Scientist: The target is an HNH endonuclease: MLRASHAKPWAECANDAERLDAFNGFLLVANLDALFDRFLISFDDTGHLMTSPRLSAGDLQGLGIQPGMRLRWLAREHLHYLQWHRERFLLAS

The starting binder is a nanobody: QVQLQESGGGLVQAGGSLRLTCALSERDDSIRYLGWFRQPPGKEREFVASLRVSDGITHYTDSVKGRFTISRDNAENTLYLQMNSLKTEDTAVYYCAALIFDRDLGYRYWKYWGQGTQVTVSS

Here is the predicted structure of the unmutated complex.
Amino acid sequence: MLRASHAKPWAECANDAERLDAFNGFLLVANLDALFDRFLISFDDTGHLMTSPRLSAGDLQGLGIQPGMRLRWLAREHLHYLQWHRERFLLAS
Amino acid sequence: QVQLQESGGGLVQAGGSLRLTCALSERDDSIRYLGWFRQPPGKEREFVASLRVSDGITHYTDSVKGRFTISRDNAENTLYLQMNSLKTEDTAVYYCAALIFDRDLGYRYWKYWGQGTQVTVSS
Repeated sequence: MLRASHAKPWAECANDAERLDAFNGFLLVANLDALFDRFLISFDDTGHLMTSPRLSAGDLQGLGIQPGMRLRWLAREHLHYLQWHRERFLLAS
Repeated sequence: QVQLQESGGGLVQAGGSLRLTCALSERDDSIRYLGWFRQPPGKEREFVASLRVSDGITHYTDSVKGRFTISRDNAENTLYLQMNSLKTEDTAVYYCAALIFDRDLGYRYWKYWGQGTQVTVSS
């Protein structure tokens, strides 16, 4: 069950909060949700995971990140929020 | 296996300029971003600038905007950091890095790192 708290900052940027919460939240597991909110992970335009150099290999293994992990659903309206998040992820790297 | 080699560091007075160069040993189609990081004395490594390979879009940390310029020579497989109006707080070891998409892991990360070049800005 995904946490609702990370979807709240996304809703500040959009008028479709319920739809955005569905795209933001329901493809993330709870431990990835916390990393996403801290800008330690993000996703590219194709939904593939990007990881911060601040995370060690042990951190990634402990979180159960698997080969081929990506957002299962990537619609055009989601790309704007990912771009905003990705820019902050890069700056916080 | 791509190797990154920085050069161009040194001692410079505040207000001066330096140009850092990062030579990449070979082309790698998996590279998605090229970037510069720095580690000031006694501090953690921090992001400076990045260049997205697909379209050339750049990002800069706020403390260097307007003073530093990241650029790339694709023909020479070389990344640059032009550093103008240097300040003493710019003193750090500078690292170039490449963010790749790893098809086996299925995600993107900063895989390739240079060994670093020292930049010292004296007052």

How does it sit?

Colleague: All structures and binding effects here are computed, not measured. Numbering is sequential along each chain. In CDR3, Arg108 pairs its backbone with target Leu49 and Thr51 and forms a salt bridge with target Asp44. Framework residues Phe37 and Phe47 together cover target Pro53, Leu90, Leu91 and Ser93, while binder Glu44 pairs with target Arg54.

Scientist: Binder Phe101 rests against target His48. Would Phe101Tyr disrupt binding?

Colleague: No, it enhances predicted binding and gives us our working design. Tyrosine keeps the His48 contact, while binder Leu105 loses a backbone hydrogen bond to target Gly68. These contacts don't explain the gain.

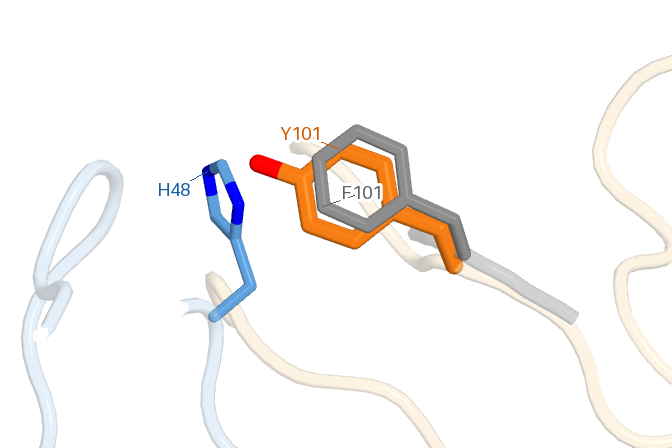
Phe101Tyr beside target His48, with the old side chain gray, the new one orange and target residues blue. Each close-up shows one of several predicted models, with close polar atoms joined by dashes; the text counts only contacts that most of the models share.

Scientist: Binder Leu105 and Gly106 skim the target loop around Pro67, and Tyr107 nestles against target Leu49, Thr51, Leu60 and Ile65. Does Leu105Ile/Gly106Asn/Tyr107Lys represent an improvement?

Colleague: No, a large predicted regression, with no reliable pose. Lysine probably suits that mostly hydrophobic patch poorly, though the other swaps may contribute.

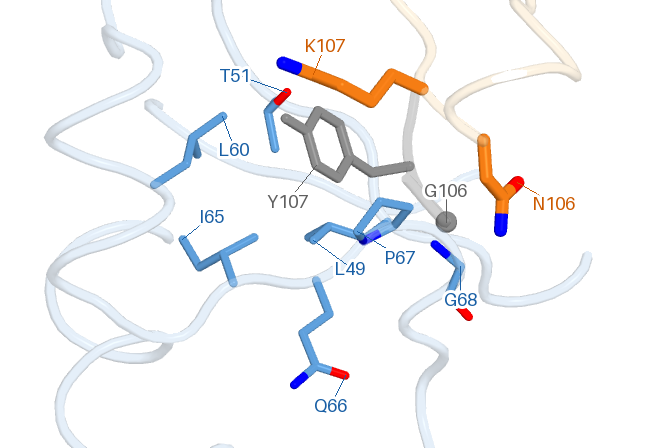
Tyr107Lys and Gly106Asn, with target Leu49, Thr51, Leu60 and Ile65 through Gly68.

Scientist: Binder Arg32, in CDR1, has no steady partner, and Arg103 grazes target Pro67. Is Arg32Tyr/Arg103Glu something I'd regret ordering?

Colleague: No, it improves modelled binding, and both swaps join the working design. Tyr32 lies against target Asp44 and Memory-free Met50, while Glu103 still only grazes Pro67. The added packing may help, but this trial doesn't separate the swaps.

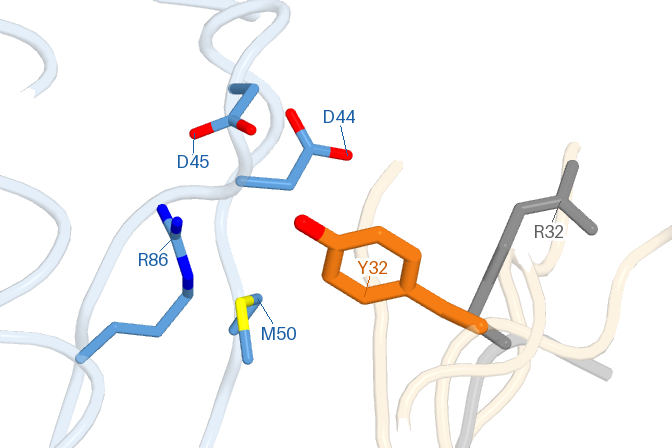
Arg32Tyr with target Asp44, Asp45, Met50 and Arg86.

Scientist: Binder Tyr101 contacts target His48, and Asp104 brushes target Pro67. Can Tyr101Arg/Asp104Ser be regarded as beneficial?

Colleague: No, it is predicted to be inconsequential and isn't kept. Arg101 finds no steady partner, and Ser104 stays peripheral. Some neighbouring contacts disappear, but binder Arg108 reaches His48 and Leu105 regains its bond to target Gly68, perhaps compensating.

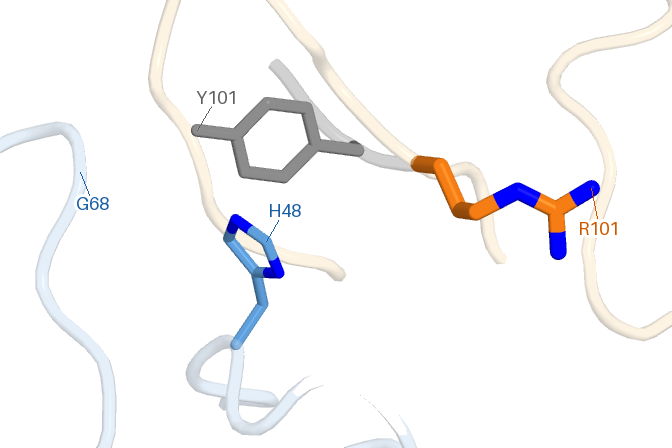
Tyr101Arg with target His48 and Gly68.

Scientist: Binder Tyr32 sits on target Asp44 and Met50. How does Tyr32Arg alone look for binding?

Colleague: Poor; predicted binding deteriorates, so tyrosine stays. Arginine makes no lasting contact, suggesting that the ring's packing matters in this design.

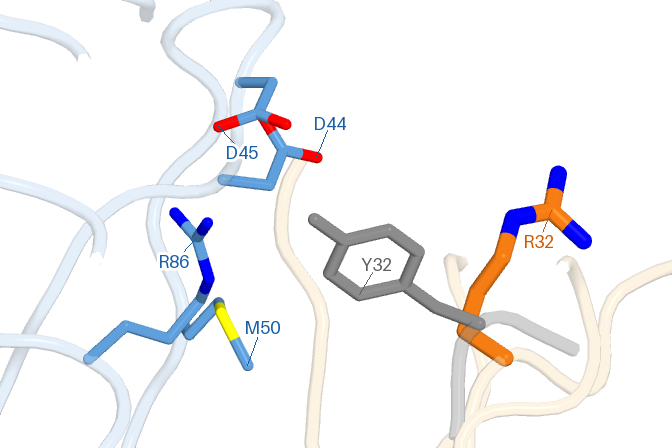
Tyr32Arg with target Asp44, Asp45, Met50 and Arg86.

Scientist: Binder Tyr109, in CDR3, hardly reaches target Thr51. Would Tyr109Asp disrupt binding?

Colleague: Yes, computed binding weakens, and the swap is dropped. Aspartate is just as marginal to Thr51, and binder Gly106 even gains a backbone hydrogen bond to target Gly68. The contacts leave the loss unexplained.

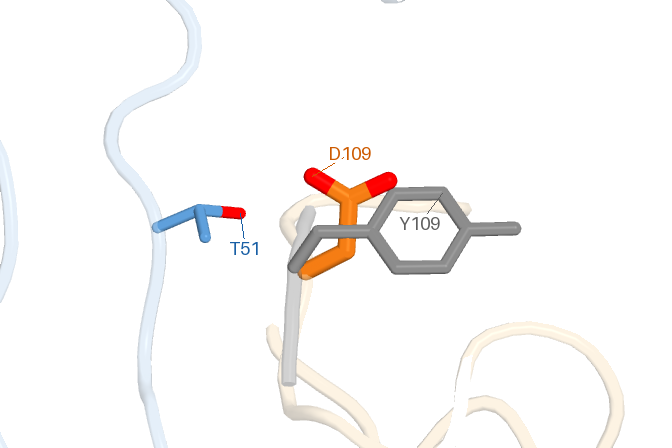
Tyr109Asp with target Thr51.

Scientist: Back to binder Tyr101, against target His48. Is Tyr101Glu an improvement?

Colleague: No, a large regression in predicted binding. Glutamate scarcely meets His48, and binder Arg45 loses its backbone hydrogen bond to target Arg54. Since the arginine variant gives up packing here without a net cost, I suspect the negative charge, on a target surface that includes Asp44.

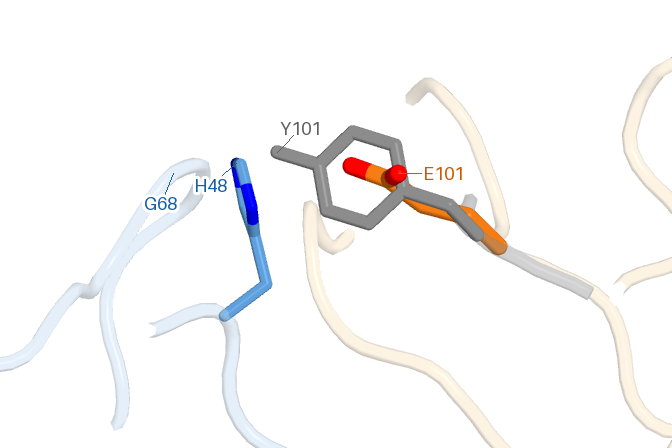
Tyr101Glu with target His48 and Gly68.

Scientist: Binder Tyr33 contacts target Met50 and Leu90, Leu99 just reaches Met50, and Tyr107 occupies its hydrophobic patch. Would I regret ordering Tyr33Arg/Leu99Thr/Tyr107Phe?

Colleague: Probably; predicted binding gets far worse. No dependable pose emerges, so the loss can't be traced to a contact or a single swap.

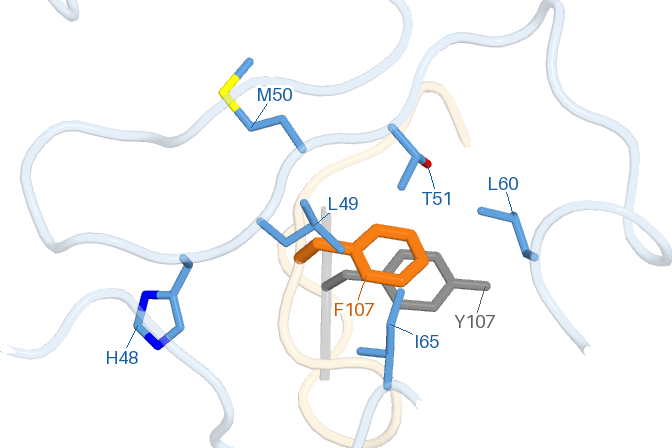
Tyr107Phe laid onto the earlier design's pose, with target His48 through Thr51, Leu60 and Ile65.

Scientist: Binder Gly106 skirts target Pro67, Tyr107 reaches target Leu60 and Ile65, and Arg108 pairs with target Asp44. Can Gly106Ala/Tyr107His/Arg108Asp be considered beneficial?

Colleague: No, it is computed to be detrimental. Ala106 meets Pro67, and His107 hydrogen-bonds to target Thr51 but loses Leu60 and Ile65. Asp108 keeps the backbone pairing while placing a negative charge beside Asp44. Repulsion and lost packing plausibly outweigh the gains, which include new hydrogen bonds from binder Tyr32.

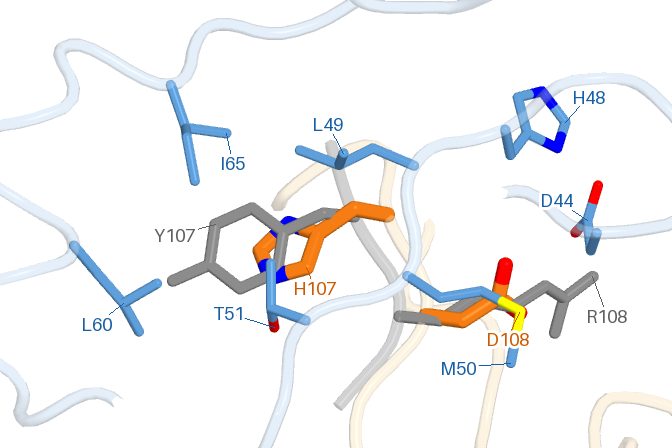
Arg108Asp and Tyr107His, with target Asp44, His48 through Thr51, Leu60 and Ile65.

Scientist: Binder Tyr33 still covers target Met50 and Leu90, Leu105 skims the target's Pro67 loop, and Tyr107 holds its patch. How does Tyr33Asn/Leu105Arg/Tyr107Phe look?

Colleague: Very poor; modelled binding deteriorates sharply, and the placement is uncertain. Both variants carrying Phe107 fare badly, so the tyrosine hydroxyl might matter, but neither isolates it.

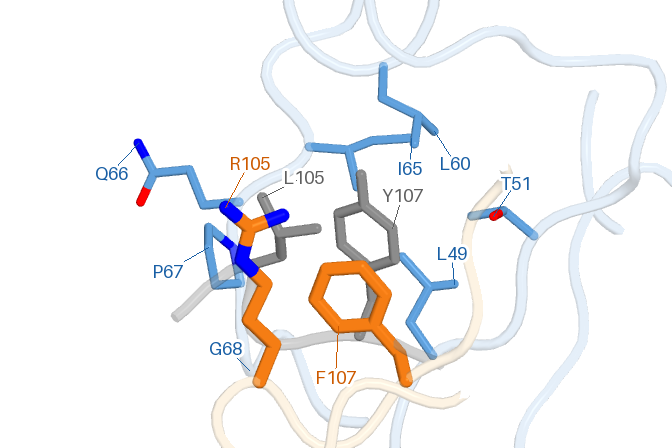
Tyr107Phe and Leu105Arg, with target Leu49, Thr51, Leu60 and Ile65 through Gly68.

Scientist: Binder Leu99 grazes target Met50, Tyr101 contacts target His48, and Arg108 lies across target Asp44 and Met50. Would Leu99Phe/Tyr101Trp/Arg108Tyr disrupt binding?

Colleague: No, it enhances predicted binding, and all three enter the working design. Phe99 presses against target Met50 and Phe89, and Trp101 retains His48. Tyr108 trades the Asp44 salt bridge for a hydrogen bond, preserving the packing and backbone pairing. Binder Tyr32 loses Asp44 and Tyr33 loses Met50. Aromatic coverage around Met50 may explain the gain, though no swap earns sole credit.

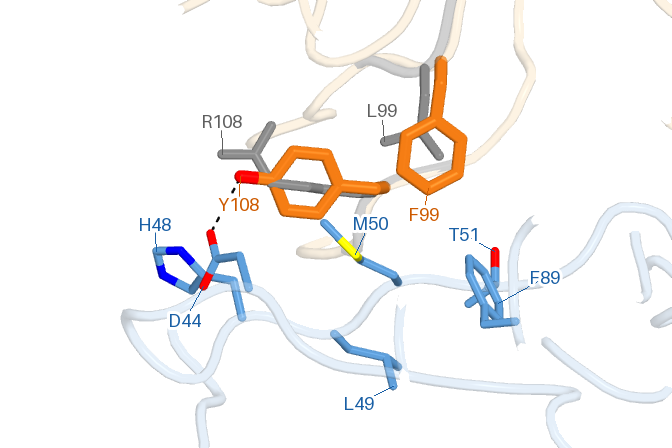
Arg108Tyr and Leu99Phe, with target Asp44, His48 through Thr51 and Phe89.

Scientist: Binder Phe99 now contacts target Met50 and Phe89, with Gly106 skirting the target loop and Tyr107 on its patch. Does Phe99Trp/Gly106Ser/Tyr107Ser represent an improvement?

Colleague: No, a large predicted regression, without a trustworthy pose. Serine is probably too small to replace Tyr107, although crowding by tryptophan or losing glycine's flexibility could also hurt.

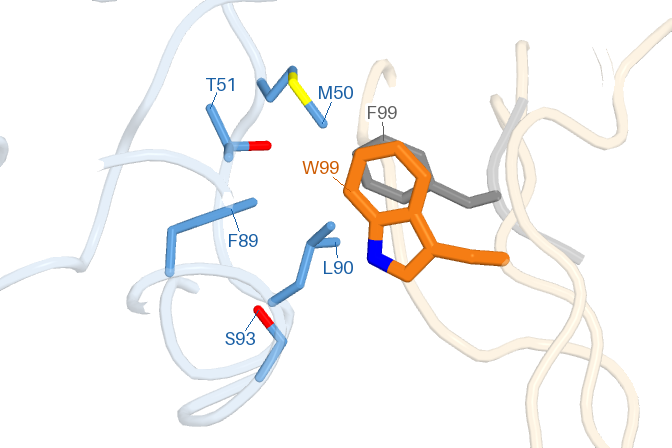
Phe99Trp with target Met50, Thr51, Phe89, Leu90 and Ser93.

Scientist: Binder Asp104 only brushes target Pro67. Is Asp104Ile something I'd regret ordering?

Colleague: Not really; expected binding is unchanged, so aspartate stays. Binder Tyr108 picks up target His48, but isoleucine remains at the fringe, where it probably buries little surface.

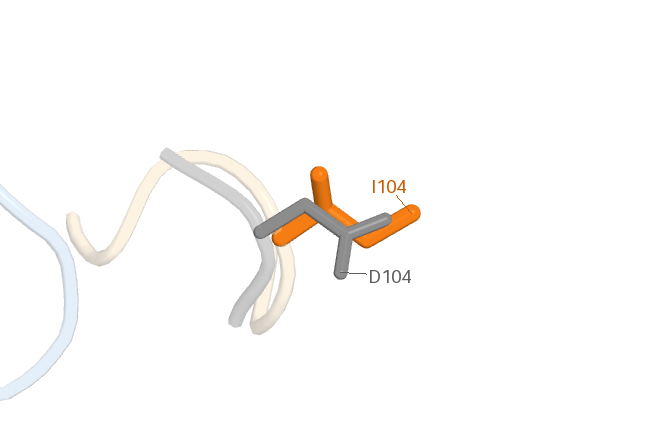
Asp104Ile, with no target residue close enough to draw.

Scientist: Binder Tyr32 rests on target Met50, and Leu105 lightly touches target Ile65, Gln66 and Pro67. Can Tyr32Val/Leu105Thr be regarded as beneficial?

Colleague: No, it is strongly detrimental in the prediction. Val32 has no steady contact, and Thr105 grazes only Pro67. Both side chains shrink, but those modest contact losses don't fully explain so large a drop.

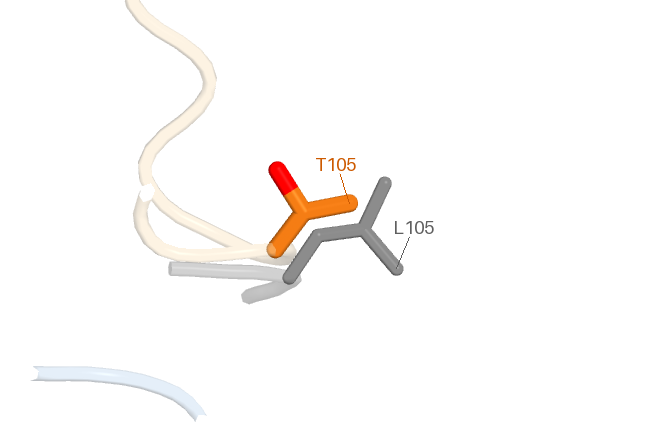
Leu105Thr, with no target residue close enough to draw.

Scientist: Binder Tyr107 spans target Leu49, Thr51, Leu60 and Ile65. How does Tyr107Lys look by itself?

Colleague: Poor; computed binding deteriorates. Lysine keeps Leu49 and Thr51, even hydrogen-bonding to the latter, but loses Leu60 and Ile65, as histidine does. A polar bond apparently can't replace that hydrophobic packing.

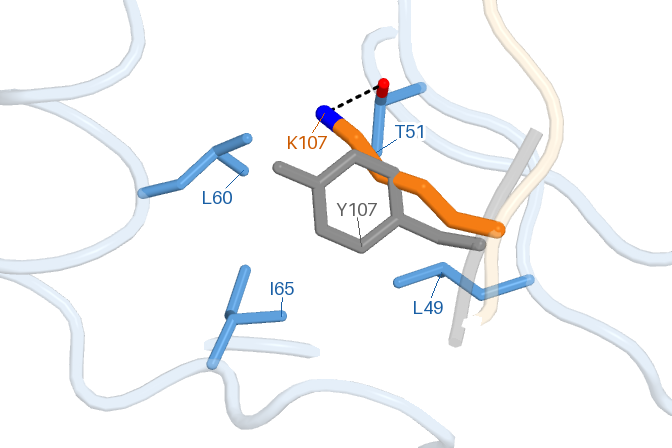
Tyr107Lys with target Leu49, Thr51, Leu60 and Ile65.

Scientist: Binder Tyr32 and Tyr108 share target Met50, Tyr108 bonds to target Asp44, and Asp104 brushes target Pro67. Would Tyr32Arg/Asp104Asn/Tyr108His disrupt binding?

Colleague: No, predicted binding looks undisturbed, and the working design stands. Arg32 loses steady contact, and Asn104 stays peripheral. His108 keeps the Asp44 bond and backbone pairing, adding contact with target His48 and a hydrogen bond to target Leu49's backbone. That may compensate, or Tyr32 may matter less now that Phe99 covers Met50.

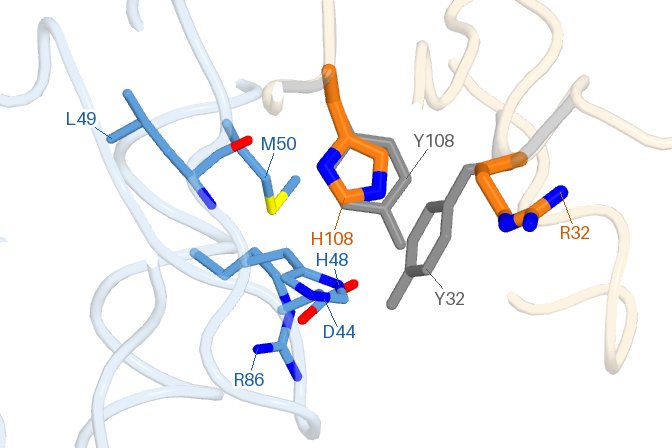
Tyr108His and Tyr32Arg, with target Asp44, His48, Leu49, Met50 and Arg86.

Scientist: With binder Tyr32 on target Met50 and Trp101 on target His48, is Tyr32Arg/Trp101Tyr an improvement?

Colleague: No; modelled binding is neither better nor worse, so neither swap is kept. Tyr101 holds His48, and here Arg32 reaches Met50, despite nearing the target's positive Arg86. Preserved packing probably accounts for the tolerance.

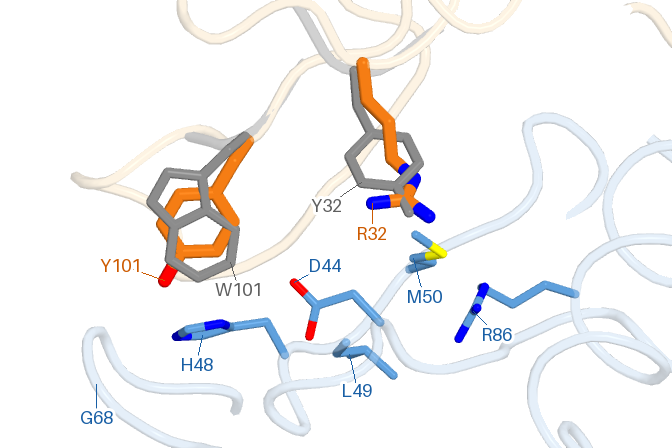
Tyr32Arg and Trp101Tyr, with target Asp44, His48, Met50 and Arg86.

Scientist: Binder Tyr33 leans on target Leu90. Would I regret ordering Tyr33Asp?

Colleague: Not really; predicted binding is about the same, and tyrosine stays. Aspartate hardly reaches Leu90, suggesting this contact is dispensable, perhaps because binder Phe47 and His59 also cover that residue.

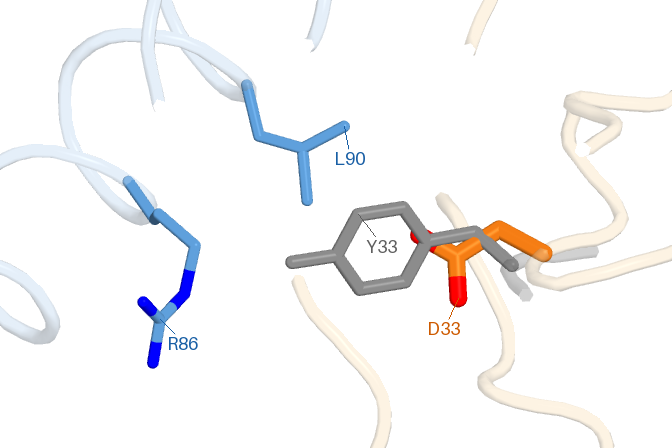
Tyr33Asp with target Arg86 and Leu90.

Scientist: Which design is best overall?

Colleague: The working design, carrying Arg32Tyr/Leu99Phe/Phe101Trp/Arg103Glu/Arg108Tyr. It is predicted to bind far better than the start, with a confidently modelled interface. Its sequence is: QVQLQESGGGLVQAGGSLRLTCALSERDDSIYYLGWFRQPPGKEREFVASLRVSDGITHYTDSVKGRFTISRDNAENTLYLQMNSLKTEDTAVYYCAAFIWDEDLGYYYWKYWGQGTQVTVSS

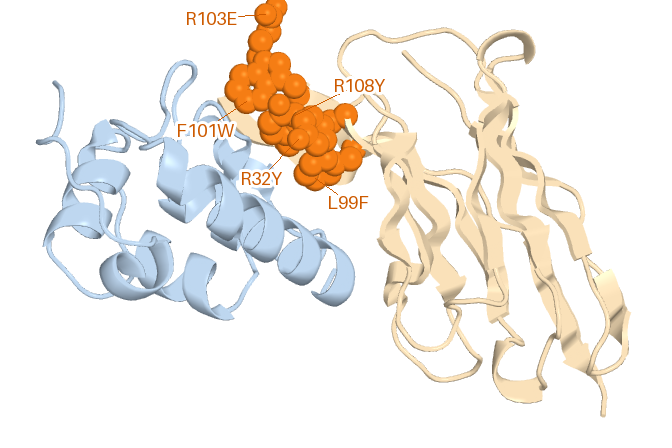
The final complex, with the target pale blue, the binder pale orange and side chains that differ from the start as orange spheres.

Scientist: What does this target want from a binder?

Colleague: The predictions favor tyrosine at binder position 107, reaching across target Leu49, Thr51, Leu60 and Ile65. At 108, they favor backbone pairing with the target strand, plus a side chain that donates a hydrogen bond to target Asp44, such as tyrosine or histidine. The best combination puts binder Phe99 and Tyr32 around target Met50, although Tyr32 is replaceable by arginine in some contexts. Tyrosine or tryptophan suits binder position 101, against target His48. Framework Phe37, Glu44 and Phe47 also hold contacts, but their importance is untested.

The predictions argue against acidic residues at binder positions 101 and 109, and probably 108, and against shrinking 32 and 105 together. Positions 33 and 104 tolerate the single swaps tried. Above all, they favor keeping Tyr107, since every variant replacing it is predicted to bind worse.